The starting design is a 90-residue helical minibinder that lies against the β-strands of its target, a Gcn5-like N-acetyltransferase from Paenibacillus.

Target sequence: MSSPHDPSSSPNHNHSMSGHHHPAQPEPLFHVHPMTEEEAQDICTWKYEPPYQLYGFLPWEQMKALGIEMGDPDIRRKQYVSVKNRKEELIGFAQYFPLVGVTRIGLGMRPDLLGHGKGAAFVQAIVSDAVRRHPEDEIDLEVLTWNHRAIRAYQTAGFLITDTYERPTPEGMGEFHCMVYQPEAHLAE

Starting design: SKMENFMNLYELVKKAAETGLLRLEEVVRYTVSVLSDYNDVDLSEEKFDKIVDLMVKKLNKKPDVKFGDNAAYVFGYLQKLYKKFLREVL

Co-folded model of the target and the binder:
Amino acid sequence: MSSPHDPSSSPNHNHSMSGHHHPAQPEPLFHVHPMTEEEAQDICTWKYEPPYQLYGFLPWEQMKALGIEMGDPDIRRKQYVSVKNRKEELIGFAQYFPLVGVTRIGLGMRPDLLGHGKGAAFVQAIVSDAVRRHPEDEIDLEVLTWNHRAIRAYQTAGFLITDTYERPTPEGMGEFHCMVYQPEAHLAE
Amino acid sequence: SKMENFMNLYELVKKAAETGLLRLEEVVRYTVSVLSDYNDVDLSEEKFDKIVDLMVKKLNKKPDVKFGDNAAYVFGYLQKLYKKFLREVL
Repeated sequence: MSSPHDPSSSPNHNHSMSGHHHPAQPEPLFHVHPMTEEEAQDICTWKYEPPYQLYGFLPWEQMKALGIEMGDPDIRRKQYVSVKNRKEELIGFAQYFPLVGVTRIGLGMRPDLLGHGKGAAFVQAIVSDAVRRHPEDEIDLEVLTWNHRAIRAYQTAGFLITDTYERPTPEGMGEFHCMVYQPEAHLAE
Repeated sequence: SKMENFMNLYELVKKAAETGLLRLEEVVRYTVSVLSDYNDVDLSEEKFDKIVDLMVKKLNKKPDVKFGDNAAYVFGYLQKLYKKFLREVL
């Protein structure tokens, strides 16, 4: 498991000699696992600084008592995954919410990791797993329009803004982009 | 008000999502009506009916899962479908 390369500083899997053949697939920085109850408890302790406080969860005991989201063991098993780095540290989560012919992704990265340039790789690991689980679905997500950091990470990961609309949030009416995963056609056979 | 009707639609969608979108055509017709009014879209009867038909057909492609308690995602999805089919008929 040990590697002399430091994956935490500036992971650059560069195949600089590859001009005319399929590049080797880089080893993922992140991998996706079924969410455990212990991980759900941990995620409920995460505190987001303004303006991101909307993304936090209720305390675990309230989530469990209300039986909502990751606090419902059936929903957690069916819809929630944890994202870990190569050192097996919990760095984020995702929800695969089932719509009709669409898997809607909800996701969050651990607050202390925001703004460190890993958002696109985080999203890429999640969307790869979502496509594997739901190969017939369109994969989409919603993002508050003021969250430019997240929007850039989604765009880098292959999502395109397709719609903008308002809907309620716990903090009032919010404006959202819907973004759809659309990898380039010339990269897919 | 338009905002009151919009919020009433959200509550209807929330209730319908908890019961599996029973009476789907009625929910869709109300959705198209309220969203058109909220967004100041004037639709002929023909275009209104076409959007309703497209949305009903899309949603009738059998959902295999319960939507549960995430009515906000369902409501956003209905808005996505409405806007998609509005673009197609305009």

The binder's fourth helix makes most of the contacts, spanning the target's Phe97 to Arg104 and Asp163 to Pro168, while its first helix covers the target's Pro168 and Met173. Every structure and binding outcome described here is computed, not measured. Each candidate is built on, and compared with, the best design so far, called the incumbent. Substitutions always refer to the binder.

The first candidate, Met7Thr, alters a first-helix residue that rests on the target's Pro168. Predicted affinity decreases sharply. Threonine keeps no steady hold on the target, probably because its short, branched side chain cannot reach the proline ring.

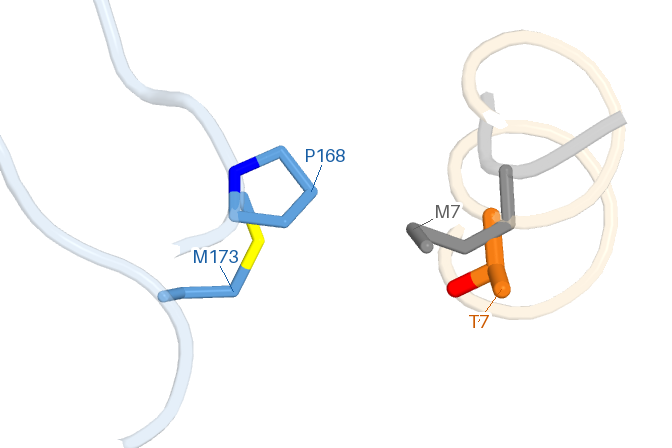
Met7Thr beside the target's Pro168 and Met173, with the old side chain gray, the new one orange and target residues blue. In every panel, a dashed line is a polar contact in that particular model; a bond that most other predictions lack is treated as absent in the text.

In Phe6Val/Tyr73Phe, the first position touches the target's Met173, while the second, in helix four, lies against the target's Phe97 and Arg104 and makes a backbone hydrogen bond to that arginine. The candidate is a much poorer predicted binder. Those contacts survive and Phe73 adds the target's Gly106, although binder Phe67 leaves the target's Phe97. The smaller valine or the missing hydroxyl could be responsible; the pairing cannot tell them apart.

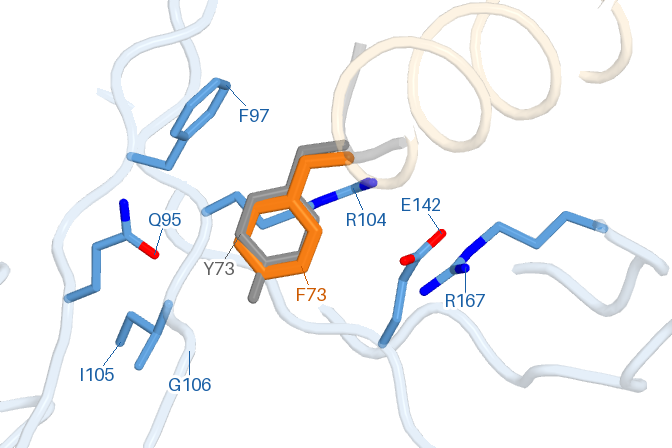
Tyr73Phe with the target's Phe97, Arg104 and Gly106.

Tyr10Phe removes the hydroxyl from another first-helix residue lying on the target's Pro168. Predicted affinity is essentially unchanged, and the incumbent stays. Phenylalanine covers the same proline, suggesting that the ring does the work.

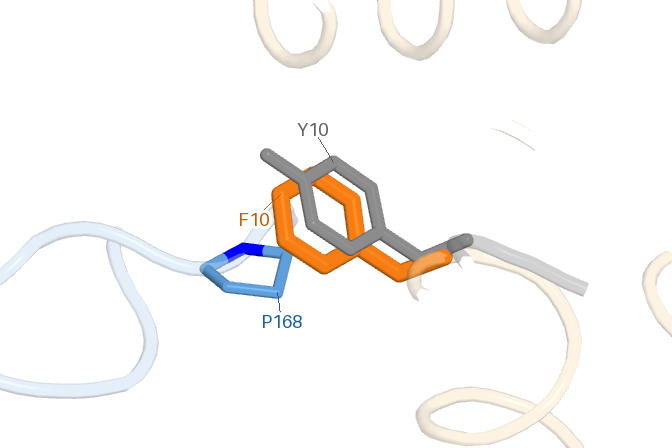
Tyr10Phe beside the target's Pro168.

Tyr77Arg replaces a fourth-helix ring that nestles against the target's Leu99, Val100 and Val102 and hydrogen-bonds to the Val100 backbone. The substitution is expected to hurt badly. No reliable binding arrangement emerges, plausibly because a flexible, charged side chain suits this hydrophobic patch poorly.

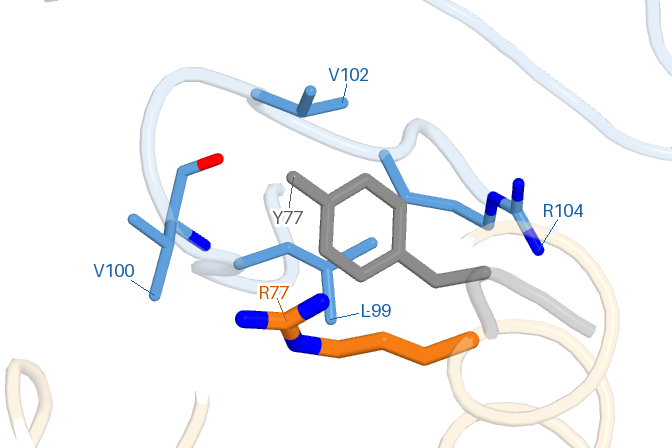
Tyr77Arg with the target's Leu99, Val100, Val102 and Arg104.

Lys80Glu reverses a fourth-helix charge. The lysine forms salt bridges with the target's Glu138 and Asp140 and touches Cys178, but also sits near the positive Arg104. Predicted affinity decreases greatly. Glutamate pairs with Arg104 and hydrogen-bonds to the target's Tyr165, yet lies close to its Asp140 and Asp163. The binder shifts, and its Arg87 loses a salt bridge to Asp163. The surrounding acids apparently matter more than the arginine.

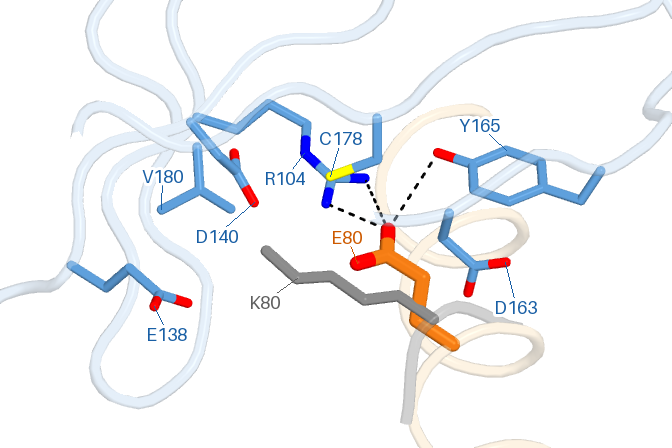
Lys80Glu among the target's Arg104, Glu138, Asp140, Asp163 and Tyr165.

Ala72Gly removes a methyl group that presses on the target's Arg167 from helix four. This is a better predicted binder and becomes the incumbent. The glycine backbone now hydrogen-bonds to Arg167. Glycine usually costs a helix some stability, but here it seems to let the arginine approach the main chain.

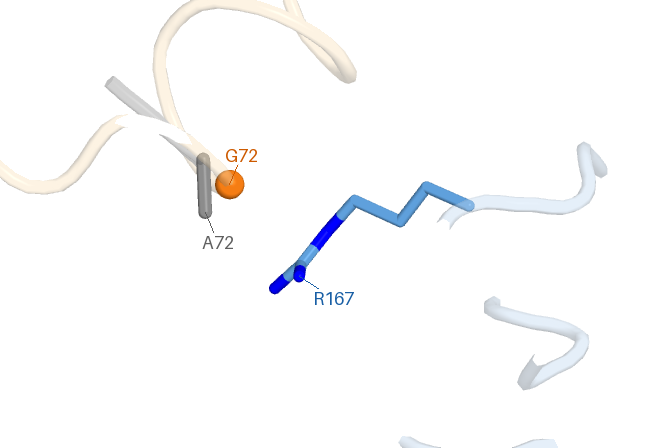
Ala72Gly beside the target's Arg167.

Tyr38Asn shortens a second-helix residue that hydrogen-bonds to the target's Glu166. Predicted affinity decreases. Asparagine can also donate hydrogen bonds, but it makes no lasting target contact, presumably for lack of reach.

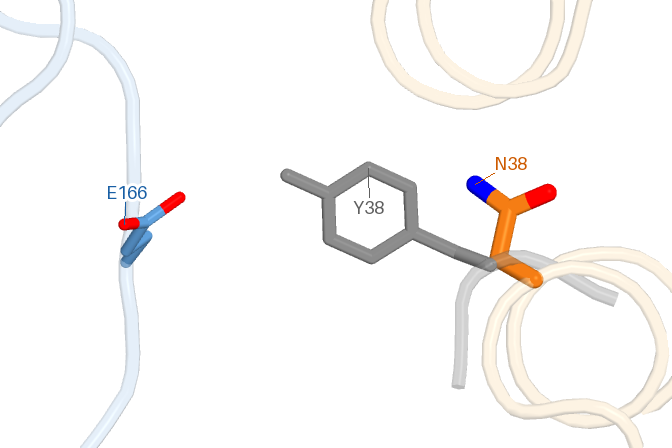
Tyr38Asn and the target's Glu166.

Phe75Tyr adds a hydroxyl to the fourth-helix ring lying against the target's Arg167 and Pro168. The result is a far poorer predicted binder, with no dependable placement on the target. A snug site may offer the hydroxyl neither room nor a partner, though no contacts are available to confirm this.

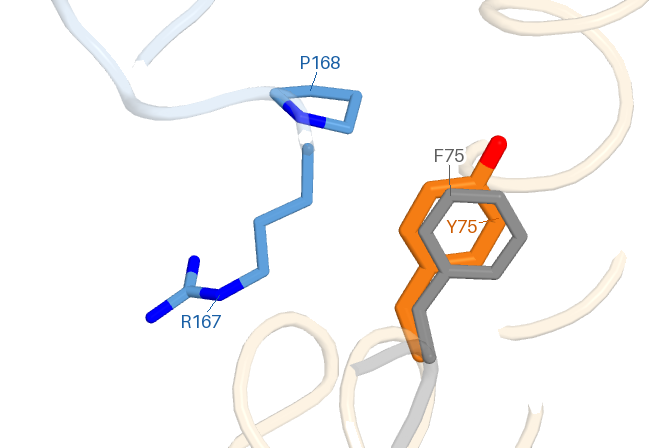
Phe75Tyr with the target's Arg167 and Pro168.

Lys80Tyr puts an aromatic ring in place of the lysine that bridges the target's Glu138 and Asp140. It is expected to hurt severely, and the modelled complex becomes uncertain. As with glutamate, the positive charge is gone, which points to those salt bridges being important; the ring's bulk may add to the cost.

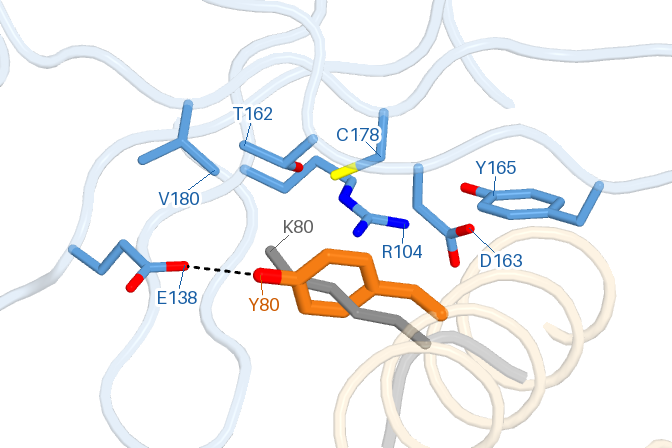
Lys80Tyr near the target's Arg104, Glu138, Asp163 and Tyr165.

Gly72Gln places a long polar side chain where the binder backbone hydrogen-bonds to the target's Arg167. A large decrease in predicted affinity follows. Glutamine packs against the arginine instead, and neighboring binder Trp or Tyr position 73 is affected too: Tyr73 loses its backbone bond to the target's Arg104. New contacts, including one from binder Asn70 to the target's Gln95, do not compensate. The side chain probably holds the helix away from the surface.

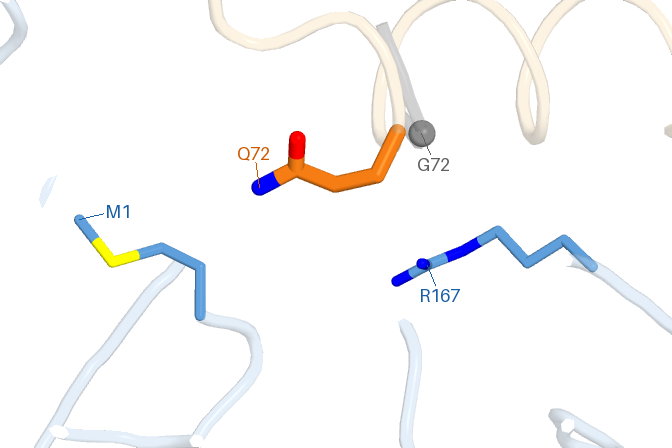
Gly72Gln with the target's Arg167 and Met1.

Met7His exchanges the methionine on the target's Pro168 for a polar ring. The candidate is a poorer predicted binder, even though histidine touches both Pro168 and the target's Met173. Taken with threonine, this suggests that the position needs nonpolar character as well as length.

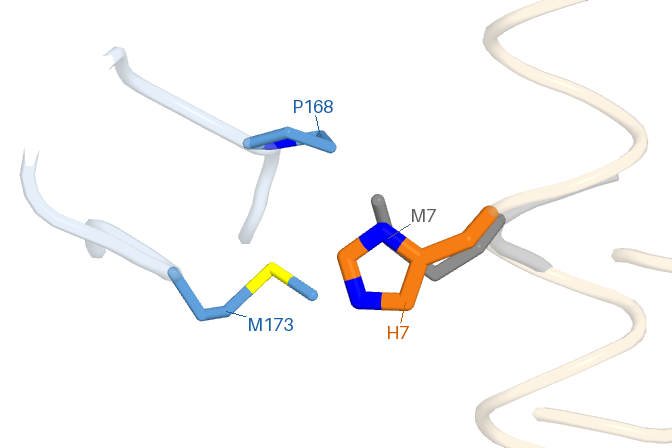
Met7His with the target's Pro168 and Met173.

Asp69Met changes a binder loop residue that has no persistent contact with the target. Predicted affinity increases, and this candidate takes over as incumbent, retaining Gly72. Methionine reaches the target's Ile68 and Glu69. The gain may come from new nonpolar packing, from removing a negative charge near that glutamate, or from both.

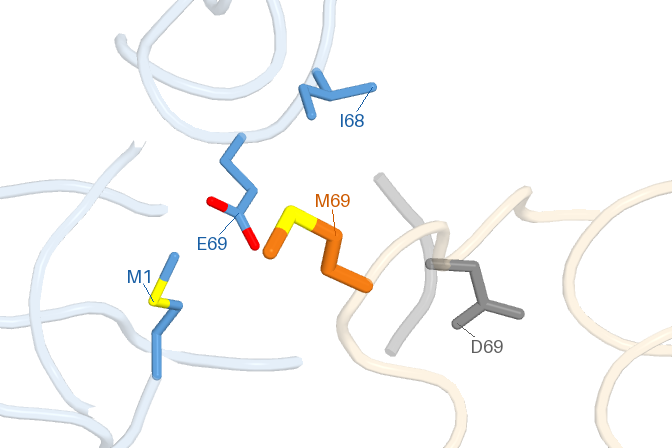
Asp69Met with the target's Ile68 and Glu69, the old binder laid onto the new pose.

Lys80Glu is tried on this incumbent, where the lysine still pairs with the target's Glu138 and Asp140. Again predicted affinity decreases steeply. Glutamate engages the target's Arg104 and Tyr165 but faces Asp140, and binder Arg87 once more parts from the target's Asp163. The same charge mismatch is the likely cause.

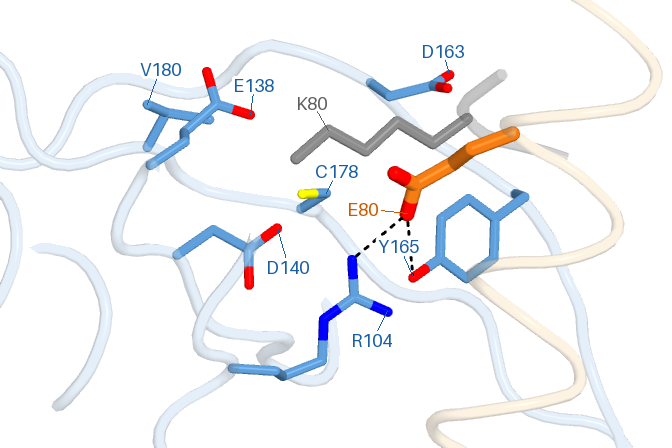
Lys80Glu among the target's Arg104, Glu138, Asp140 and Tyr165.

Gly76Ser adds a small side chain where helix four only grazes the target's Arg104, Glu142, Tyr165 and Arg167. The substitution is expected to hurt. Serine hydrogen-bonds to Arg104 and Glu142, and binder Lys83 gains a salt bridge to the target's Asp163. However, binder Gly72 loses its bond to Arg167, and binder Gln79 leaves Tyr165. Even serine appears large enough to disturb the seating of the helix.

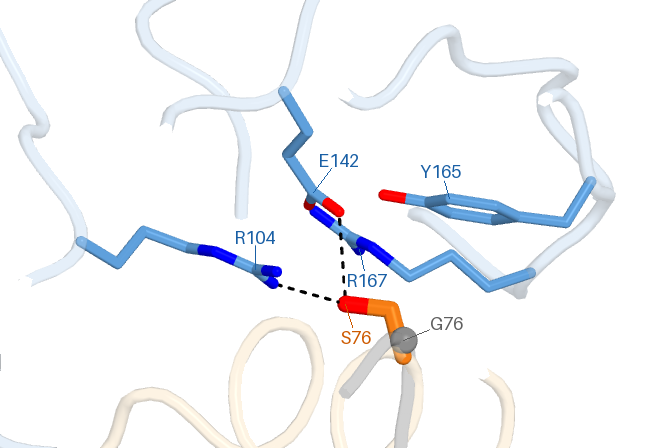
Gly76Ser with the target's Arg104, Glu142, Tyr165 and Arg167.

Gly72Trp brings a large ring to the glycine whose backbone binds the target's Arg167. This is a much poorer predicted binder. Tryptophan lies against the arginine, but the hydrogen bond disappears. Alanine, glutamine and tryptophan all fare worse than glycine, consistent with a site that rewards close backbone approach.

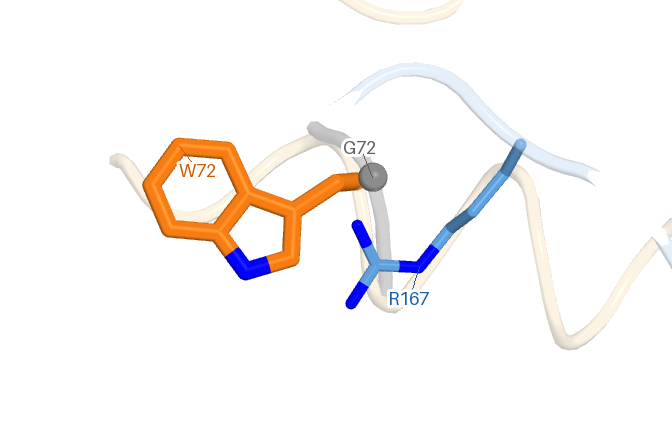
Gly72Trp beside the target's Arg167.

Tyr10Lys swaps the ring on the target's Pro168 for a charged chain. Predicted affinity decreases drastically, and the binder finds no well-defined position. Since phenylalanine is tolerated, the likely loss is the flat hydrophobic face that aromatic residues offer to proline.

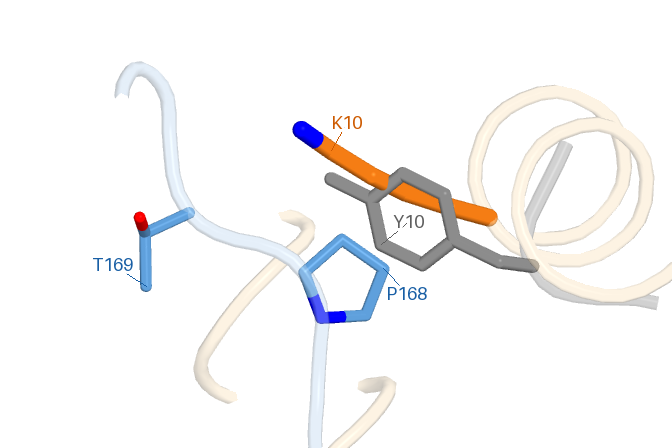
Tyr10Lys near the target's Pro168 and Thr169.

Phe6Met/Lys58Phe changes the ring on the target's Met173 together with a third-helix lysine that just brushes the target's Val100. The pair is expected to hurt considerably. Met6 only skims Met173 and its neighbors, Phe58 gains no real hold on Val100, and binder Arg87 loses its salt bridge. Both candidates lacking Phe6 fare badly, which hints that its ring matters, but neither isolates it.

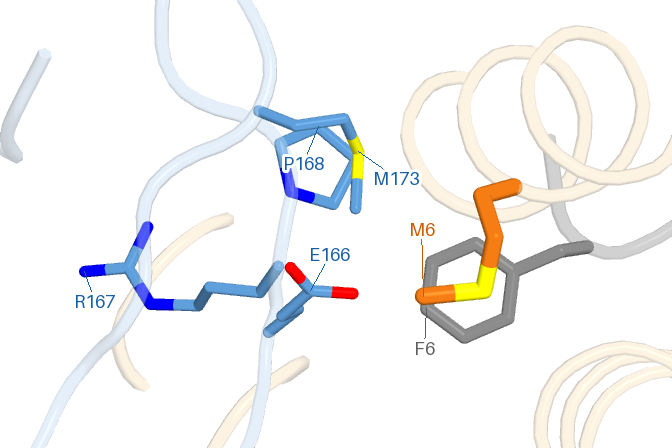
Phe6Met with the target's Glu166, Arg167, Pro168 and Met173.

Lys58Gln/Tyr73Trp alters the lysine at the edge of the target's Val100 and the tyrosine that, in this incumbent, contacts the target's Phe97, Arg104 and Glu142. The candidate is a better predicted binder and becomes the incumbent. Gln58 hydrogen-bonds to the Val100 backbone, while Trp73 keeps Phe97 and the backbone bond to Arg104 and trades Glu142 for Gly106. Nearby, binder Lys62 pairs with the target's Asp137, and binder Val65 settles on the target's Pro98 and Val100. The broader ring, the new hydrogen bond and the better-seated loop may all contribute; neither substitution can be credited alone.

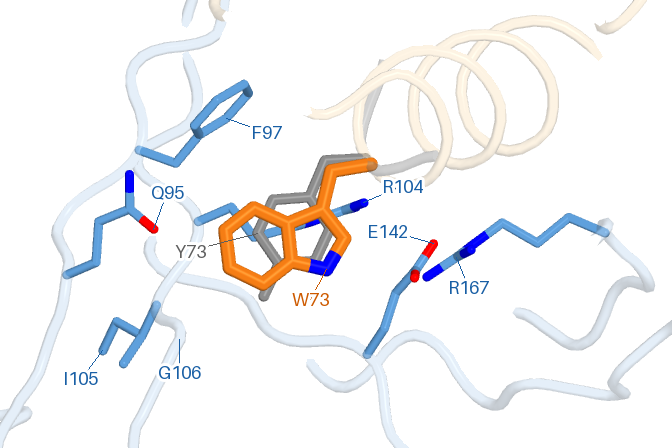
Tyr73Trp with the target's Phe97, Arg104, Gly106 and Glu142.

This design, carrying Lys58Gln/Asp69Met/Ala72Gly/Tyr73Trp, is the best overall and a far better predicted binder than the start. Its interface is modelled with confidence, although Met69 is not among its steady contacts, leaving the reason for that gain uncertain.

Final design: SKMENFMNLYELVKKAAETGLLRLEEVVRYTVSVLSDYNDVDLSEEKFDKIVDLMVKQLNKKPDVKFGMNAGWVFGYLQKLYKKFLREVL

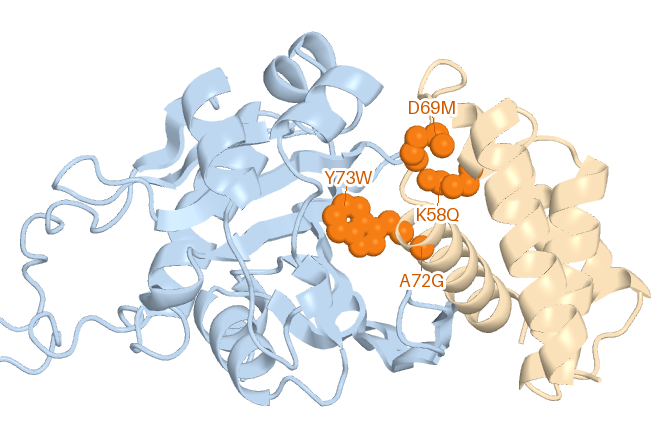
The final complex, with the target pale blue, the binder pale orange and side chains that differ from the start as orange spheres.

Against this target, the predictions favor a closely seated fourth helix with hydrophobic support on both sides. Glycines at binder positions 72 and 76 allow the close approach, and added side chains are disfavored even when they make contacts. On one side, the target's Pro168 and Met173 are best served by methionine at 7, an aromatic ring at 10, phenylalanine without a hydroxyl at 75 and probably phenylalanine at 6. On the other, the target's Phe97 to Val102 stretch favors tyrosine at 77 and tryptophan at 73, the latter tested only with glutamine at 58. Methionine is preferred to aspartate at 69.

Among polar contacts, the predictions favor lysine at 80, facing the target's Glu138 and Asp140, and tyrosine at 38, long enough to reach its Glu166. They count against removing or reversing the charge at 80, putting polar or charged residues on the hydrophobic patches, and adding bulk where the binder's backbone meets the target.